User: The target is copper resistance protein CopC from Mycolicibacterium: MASTFWTAAAGTAAAHTALVNSDPVEQSSVPVPPTAITLTFNEDINATFANVVLNDSAGRNWISTTPQIQGPTLTVTVGPDQPTNGEYTVGYRVLSADGHPVSGSYTFTIDAGFTENAPTSPPTGSTAPT
The starting minibinder is: SSSEAKYKKVQKNVNRQLIERIKKQIAALKKAAKEDDGDADKLEAKIELLIAQLDDLQDENDKLAQ

The predicted pose of the binder on its target:
Amino acid sequence: MASTFWTAAAGTAAAHTALVNSDPVEQSSVPVPPTAITLTFNEDINATFANVVLNDSAGRNWISTTPQIQGPTLTVTVGPDQPTNGEYTVGYRVLSADGHPVSGSYTFTIDAGFTENAPTSPPTGSTAPT
Amino acid sequence: SSSEAKYKKVQKNVNRQLIERIKKQIAALKKAAKEDDGDADKLEAKIELLIAQLDDLQDENDKLAQ
């Protein structure tokens, strides 16, 4: 019925620490495979106890590095392999600064239709910057 | 519904992956605690918190398995 609607003043807002922003955005479709996942929470996150995975539809995790945390923001490098097209699930488990676990998941889709799928040679002319 | 079942399957796999990463962190901290001259108590405290995270994730997966 009532689990923990606390309630105890503004000081207990940490009881529902939540993800407030992500890059890629939750449930979005992105045209470029991301090289990093960024999560922003409504409160500071404990740097020691943050973990993130990036799973494809086959259940393979595409993150092998440790997240870096700055205040409420968590960033983790994707790779070392570049994710392919498809639907991905970001799963996270963090501790808020006051020690409460916060976990969740969301999806996004990689739809990189402007990539190596075009079997053309590099363009000839002066458009090759490197 | 079938969408809920798909969600639970995906979430259980996410949690298994998180558990694997946390287990690796615990192993690394245990190794460091054996080699550390001055911070063993801090490392053991971190390990204890990570074990609590494992327990939470395993319990969550048990609930998802119904």

Reply: All structures and binding changes here come from computational prediction, not measurement.

User: The first step combines V10L, Q25Y, L49Y and L57D. Binder Val10, Leu49 and Leu57 rest on target Thr89, Phe49 and Arg93 respectively, and Gln25 hydrogen-bonds to target Asn51. What is the predicted impact on binding strength?

Reply: Predicted strength falls sharply, so the starting design remains the template that mutations build on. No reliable pose emerges, and with both helices altered, no single mutation can be blamed.

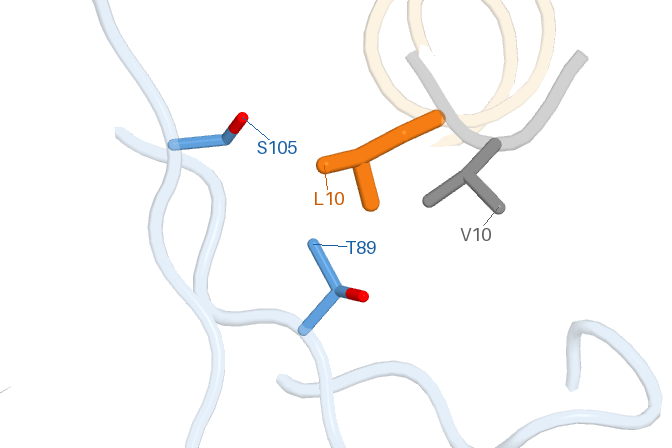
V10L by target Thr89 and Ser105, with the old side chain gray, the new orange and target residues blue. Here and below, any dashes link polar atoms that lie close in one sampled model; the text follows the consensus of the predictions, so the two can differ.

User: Binder Leu18, in the first helix, lies against target Asn51, Val52 and Val53, and Leu57, in the second, against Arg93. What is the expected affinity change for L18N with L57Y?

Reply: A large predicted decrease, with no dependable pose. Asparagine may lose leucine's nonpolar packing, though Tyr57 could also be responsible.

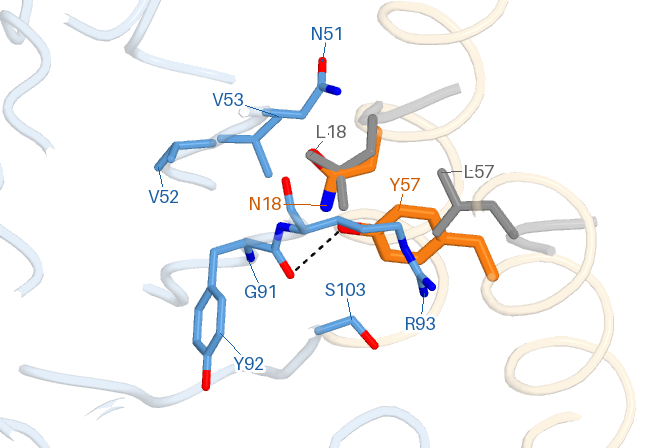
L18N and L57Y, with target Asn51, Val53 and Arg93.

User: What happens when the binder carries Y7F, Q11V, L18E and L50I? Tyr7 grazes target Ser105, Gln11 hydrogen-bonds to it, Leu18 covers target Asn51 through Val53, and Leu50 meets target Phe49.

Reply: Predicted binding deteriorates badly, and the placement is uncertain. Burying a charge at position 18 is one plausible cost among the four changes.

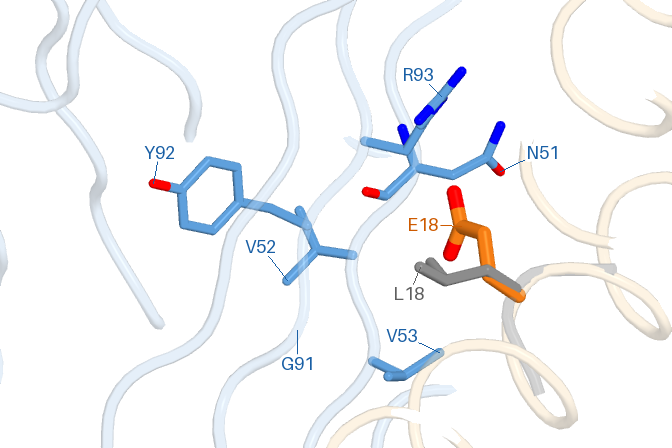
L18E near target Asn51, Val53 and Arg93.

User: Binder Ser2, in the opening loop, has no stable contact, while Leu50 leans on target Phe49. What if we go with S2I and L50A?

Reply: Predicted binding improves, and this becomes the template. Ile2 reaches target Thr107, and Ala50 still touches target Phe49. Either added nonpolar contact or reduced crowding could explain it.

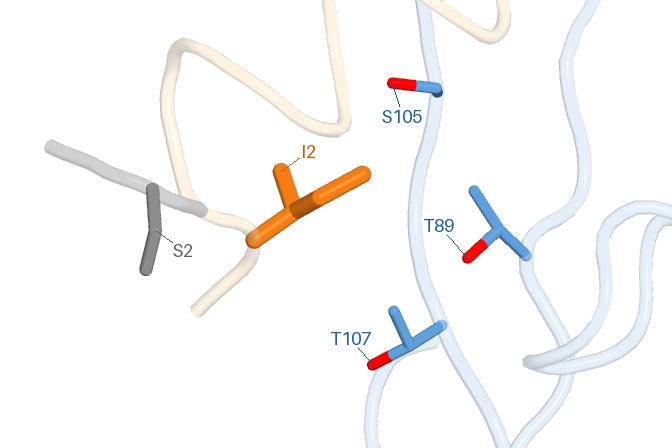
S2I with target Thr89, Ser105 and Thr107.

User: Binder Val10 sits on target Thr89, and Ile22 on target Phe49. Assess whether V10I with I22T damages binding.

Reply: It doesn't; predicted binding is stable, and the template stays. Both contacts persist, and Thr22 adds a hydrogen bond to target Asn51 without evident benefit.

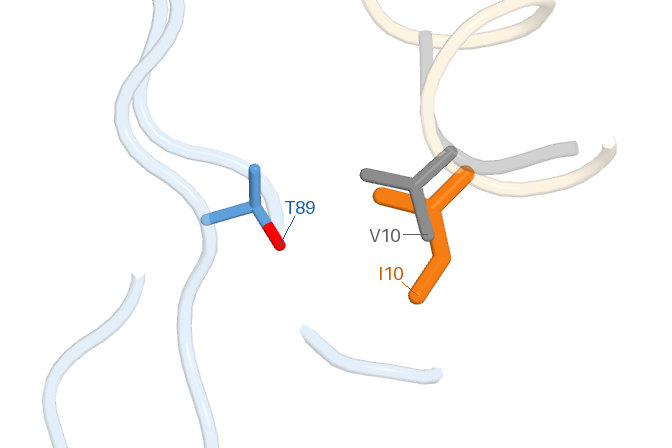
V10I beside target Thr89.

User: Binder Ile2 touches target Thr107, and Asn15 brushes target Arg93. Would I2L with N15H be a gain or a loss?

Reply: Neither, by prediction, so neither mutation is kept. Both new residues lack steady contacts, suggesting that Ile2's contact is dispensable.

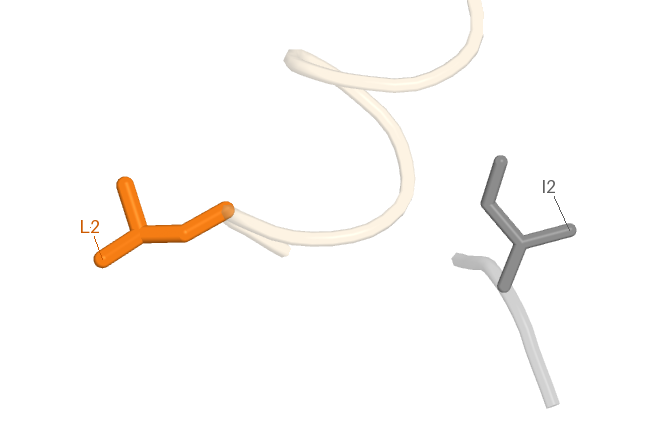
I2L, with no target residue close enough to draw.

User: Binder Asn13, in the first helix, only skims target Val53 and Asn55. Identify the impact of N13Q.

Reply: Predicted binding strength increases greatly, giving a new template. Gln13 lies against target Val53 and hydrogen-bonds to Asn55, probably because its extra methylene supplies the reach. Binder Gln11 also gains a hydrogen bond to target Ser103, and Leu18 a contact with target Ala50.

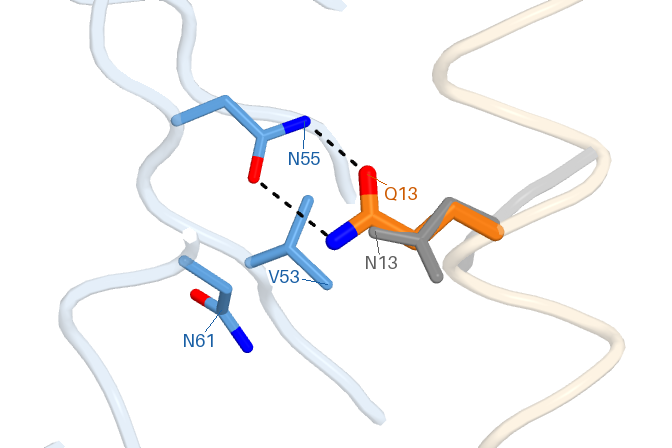
N13Q with target Val53, Asn55 and Asn61.

User: Binder Tyr7 rests on target Gly104 and Ile22 on target Phe49. Asn15 grazes target Arg93, with which Glu60 forms a salt bridge. What affinity change is expected for Y7L, N15E, I22F and E60Y?

Reply: A large predicted decrease, so the template stands. Tyrosine cannot replace Glu60's charge pairing, but without a trustworthy pose the cause is unresolved.

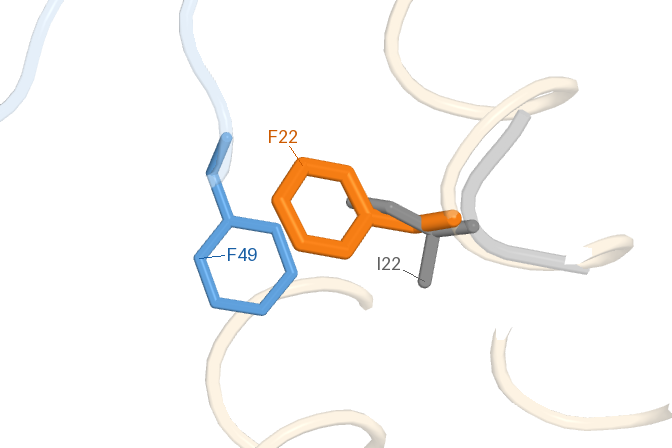
I22F next to target Phe49.

User: Binder Leu18 now nestles among target Phe49, Ala50, Asn51 and Arg93. What happens to binding with L18H?

Reply: It probably deteriorates, and Leu18 stays. His18 hydrogen-bonds to target Asn51 and touches Tyr92 and Arg93, but the binder shifts and Ile2 loses its contacts. Together with the asparagine and glutamate variants, this suggests the site prefers a nonpolar side chain.

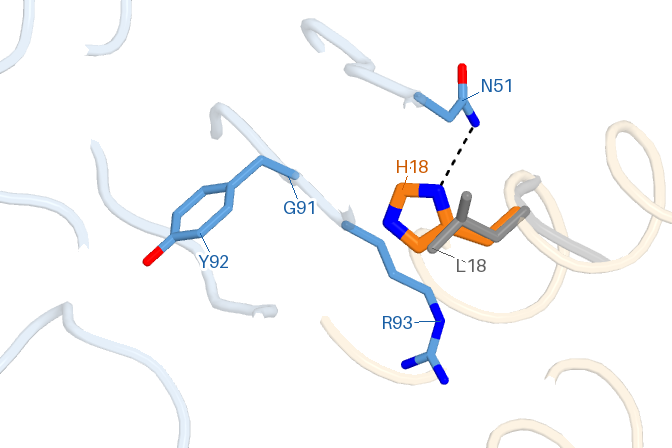
L18H among target Asn51, Gly91, Tyr92 and Arg93.

User: Binder Gln17, in the first helix, hydrogen-bonds to target Asn51. What if we go with Q17Y?

Reply: Predicted binding gets much weaker, so Gln17 stays. Tyr17 lies on target Val53 and Asn61, the hydrogen bond disappears and the binder moves. The ring seems too bulky to keep that polar contact.

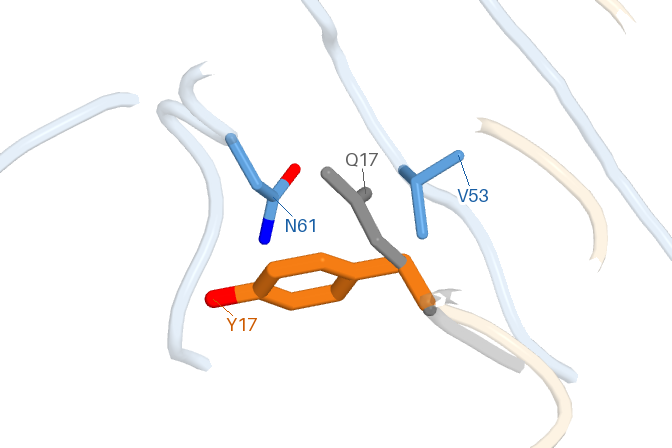
Q17Y by target Val53 and Asn61.

User: Assess whether Q17E, at that same Asn51 contact, damages binding.

Reply: It doesn't; predicted binding is stable, and the template is unchanged. Glu17, shaped much like glutamine, hydrogen-bonds to both target Asn51 and Asn61, though the extra bond brings no clear advantage.

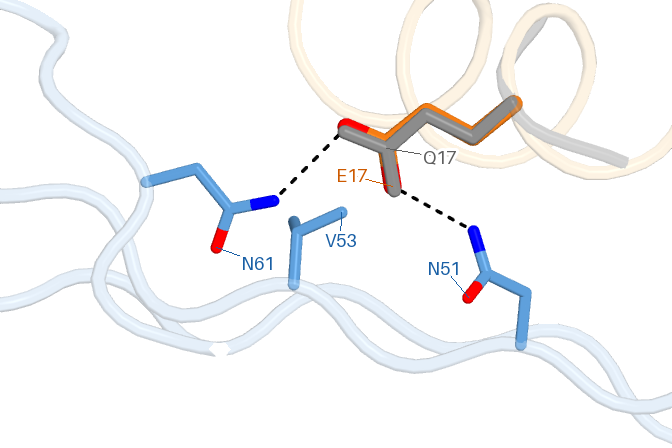
Q17E with target Asn51, Val53 and Asn61.

User: Would Q17E, I22T, L49F and D55R together be a gain or a loss? Binder Gln17 bonds to target Asn51, Ile22 and Leu49 touch target Phe49, and Asp55 has no steady partner.

Reply: A predicted gain, and all four enter the template. Glu17 bonds to target Asn51 and Asn61, Thr22 only brushes target Phe49, and Arg55 has no lasting contact. The binder's new Phe49 spans target Phe49 and Leu95. That broader hydrophobic contact is a plausible contributor, but no variant isolates it.

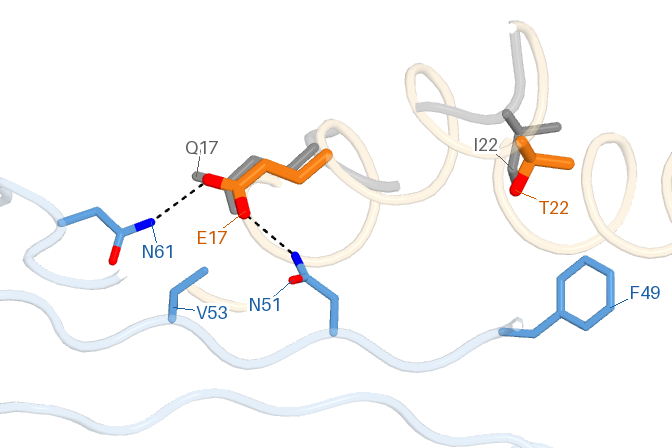
Q17E and I22T near target Phe49, Asn51 and Asn61.

User: Binder Ile2 now skims target Thr89, Ser105 and Thr107, and Glu17 bonds to target Asn51 and Asn61. Identify the impact of I2P with E17Y.

Reply: Predicted strength decreases steeply, and both are dropped. Pro2 has no stable contact, Tyr17 trades the hydrogen bonds for packing on target Val53 and Asn61, and binder Val14 loses its backbone bond to Asn51. Tyrosine is the likelier cause, given its earlier effect alone.

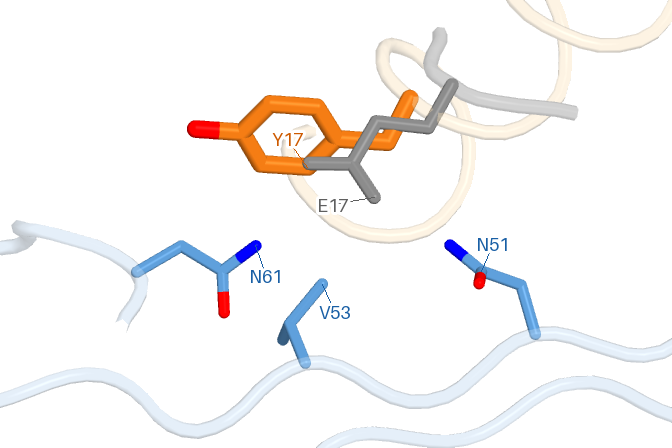
E17Y with target Asn51, Val53 and Asn61.

User: Binder Lys6, in the first helix, lies on target Thr89, and Glu17 bridges the two asparagines. What affinity change is expected for K6L with E17D?

Reply: None to speak of in the prediction, so the template holds. Leu6 hardly reaches target Thr89, while Asp17 bonds only to Asn51, apparently the more important partner.

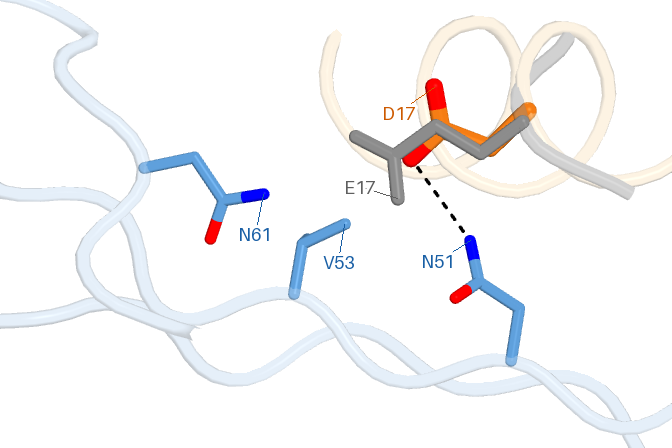
E17D near target Asn51, Val53 and Asn61.

User: Binder Val10 still rests on target Thr89. What happens with V10I alone?

Reply: Binding probably stays level, and Val10 is retained. Ile10 extends to target Val53, Asn55 and Gly91 as well, so there seems to be room, but little reward for filling it.

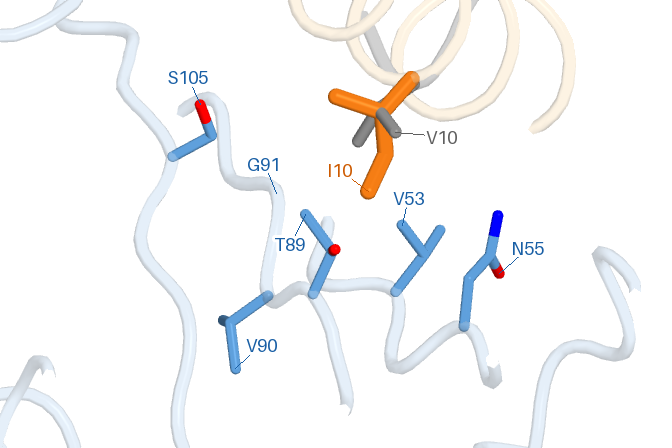
V10I with target Val53, Asn55, Thr89 and Gly91.

User: Binder Ile2 makes only glancing contacts. Val14 fits against target Asn51, Val53, Gly91, Tyr92 and Arg93, with its backbone bonded to Asn51. What if we go with I2T and V14I?

Reply: Predicted binding gets far weaker, leaving the template as it is. Thr2 makes no steady contact, Ile14 loses target Arg93, and binder Gln11 loses its bond to the backbone of target Tyr92. Isoleucine may overfill a snug site, although Thr2 cannot be ruled out.

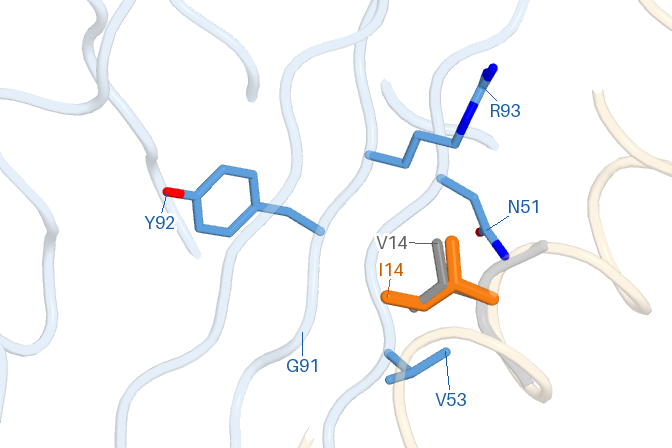
V14I among target Asn51, Val53, Gly91, Tyr92 and Arg93.

User: Assess whether Q11K, Q13F, F49E and A50Q damage binding. Binder Gln11 bonds to target Tyr92's backbone, and Gln13 to Asn55 while touching Val53. Binder Phe49 and Ala50 meet target Phe49, the former also reaching Leu95.

Reply: They do; predicted binding suffers heavily, and none is kept. The binder shifts, Lys11 only grazes target Ser103, and Phe13 touches Asn55 without a hydrogen bond. Glu49 lies on target Thr48 and Leu95, and Gln50 bonds to Thr48's backbone. Lost hydrogen bonds and a charge on a hydrophobic patch could both contribute.

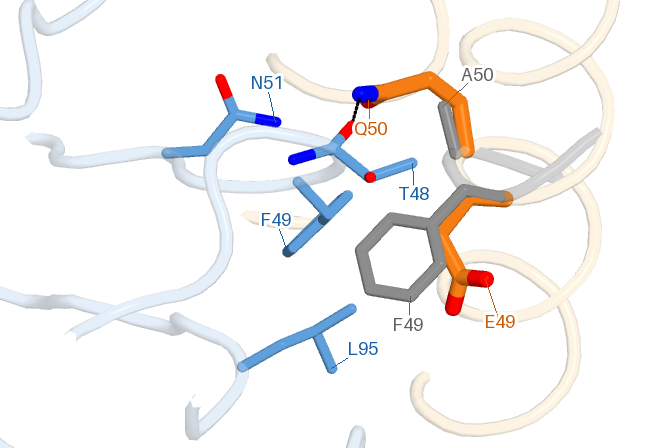
F49E and A50Q with target Thr48, Phe49 and Leu95.

User: Which design is best overall?

Reply: The template carrying S2I, N13Q, Q17E, I22T, L49F, L50A and D55R, predicted to bind far better than the start: SISEAKYKKVQKQVNRELIERTKKQIAALKKAAKEDDGDADKLEAKIEFAIAQLRDLQDENDKLAQ

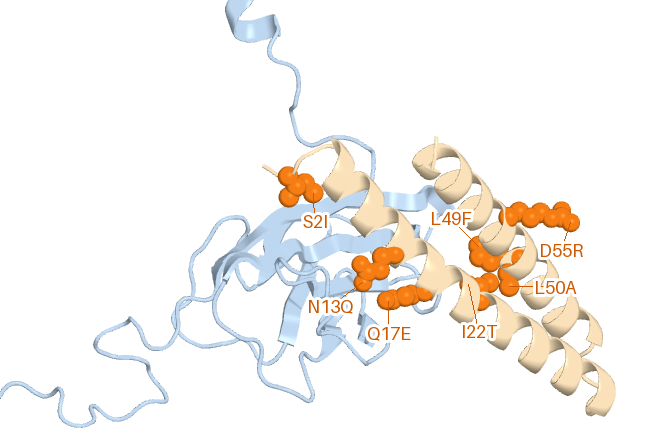
The final complex, target pale blue and binder pale orange, with changed side chains as orange spheres.

User: What does this target want from a binder?

Reply: The predictions favor a first helix lying across the target strands that carry Asn51, Val53, Gly91 and Arg93. At its center, they favor a compact valine at binder position 14 and a nonpolar leucine at 18. Around these, Gln13 reaches target Asn55, the clearest single gain, and glutamine, glutamate or aspartate at 17 bonds to Asn51. Binder Gln11 and Arg21 add hydrogen bonds to the target backbone.

On the second helix, the favored design places binder Phe49 and Ala50 on target Phe49, and Leu57 and Glu60 on target Arg93, though none was tested alone. The predictions argue against tyrosine at 17, polar residues at 18 and, less certainly, extra bulk at 14.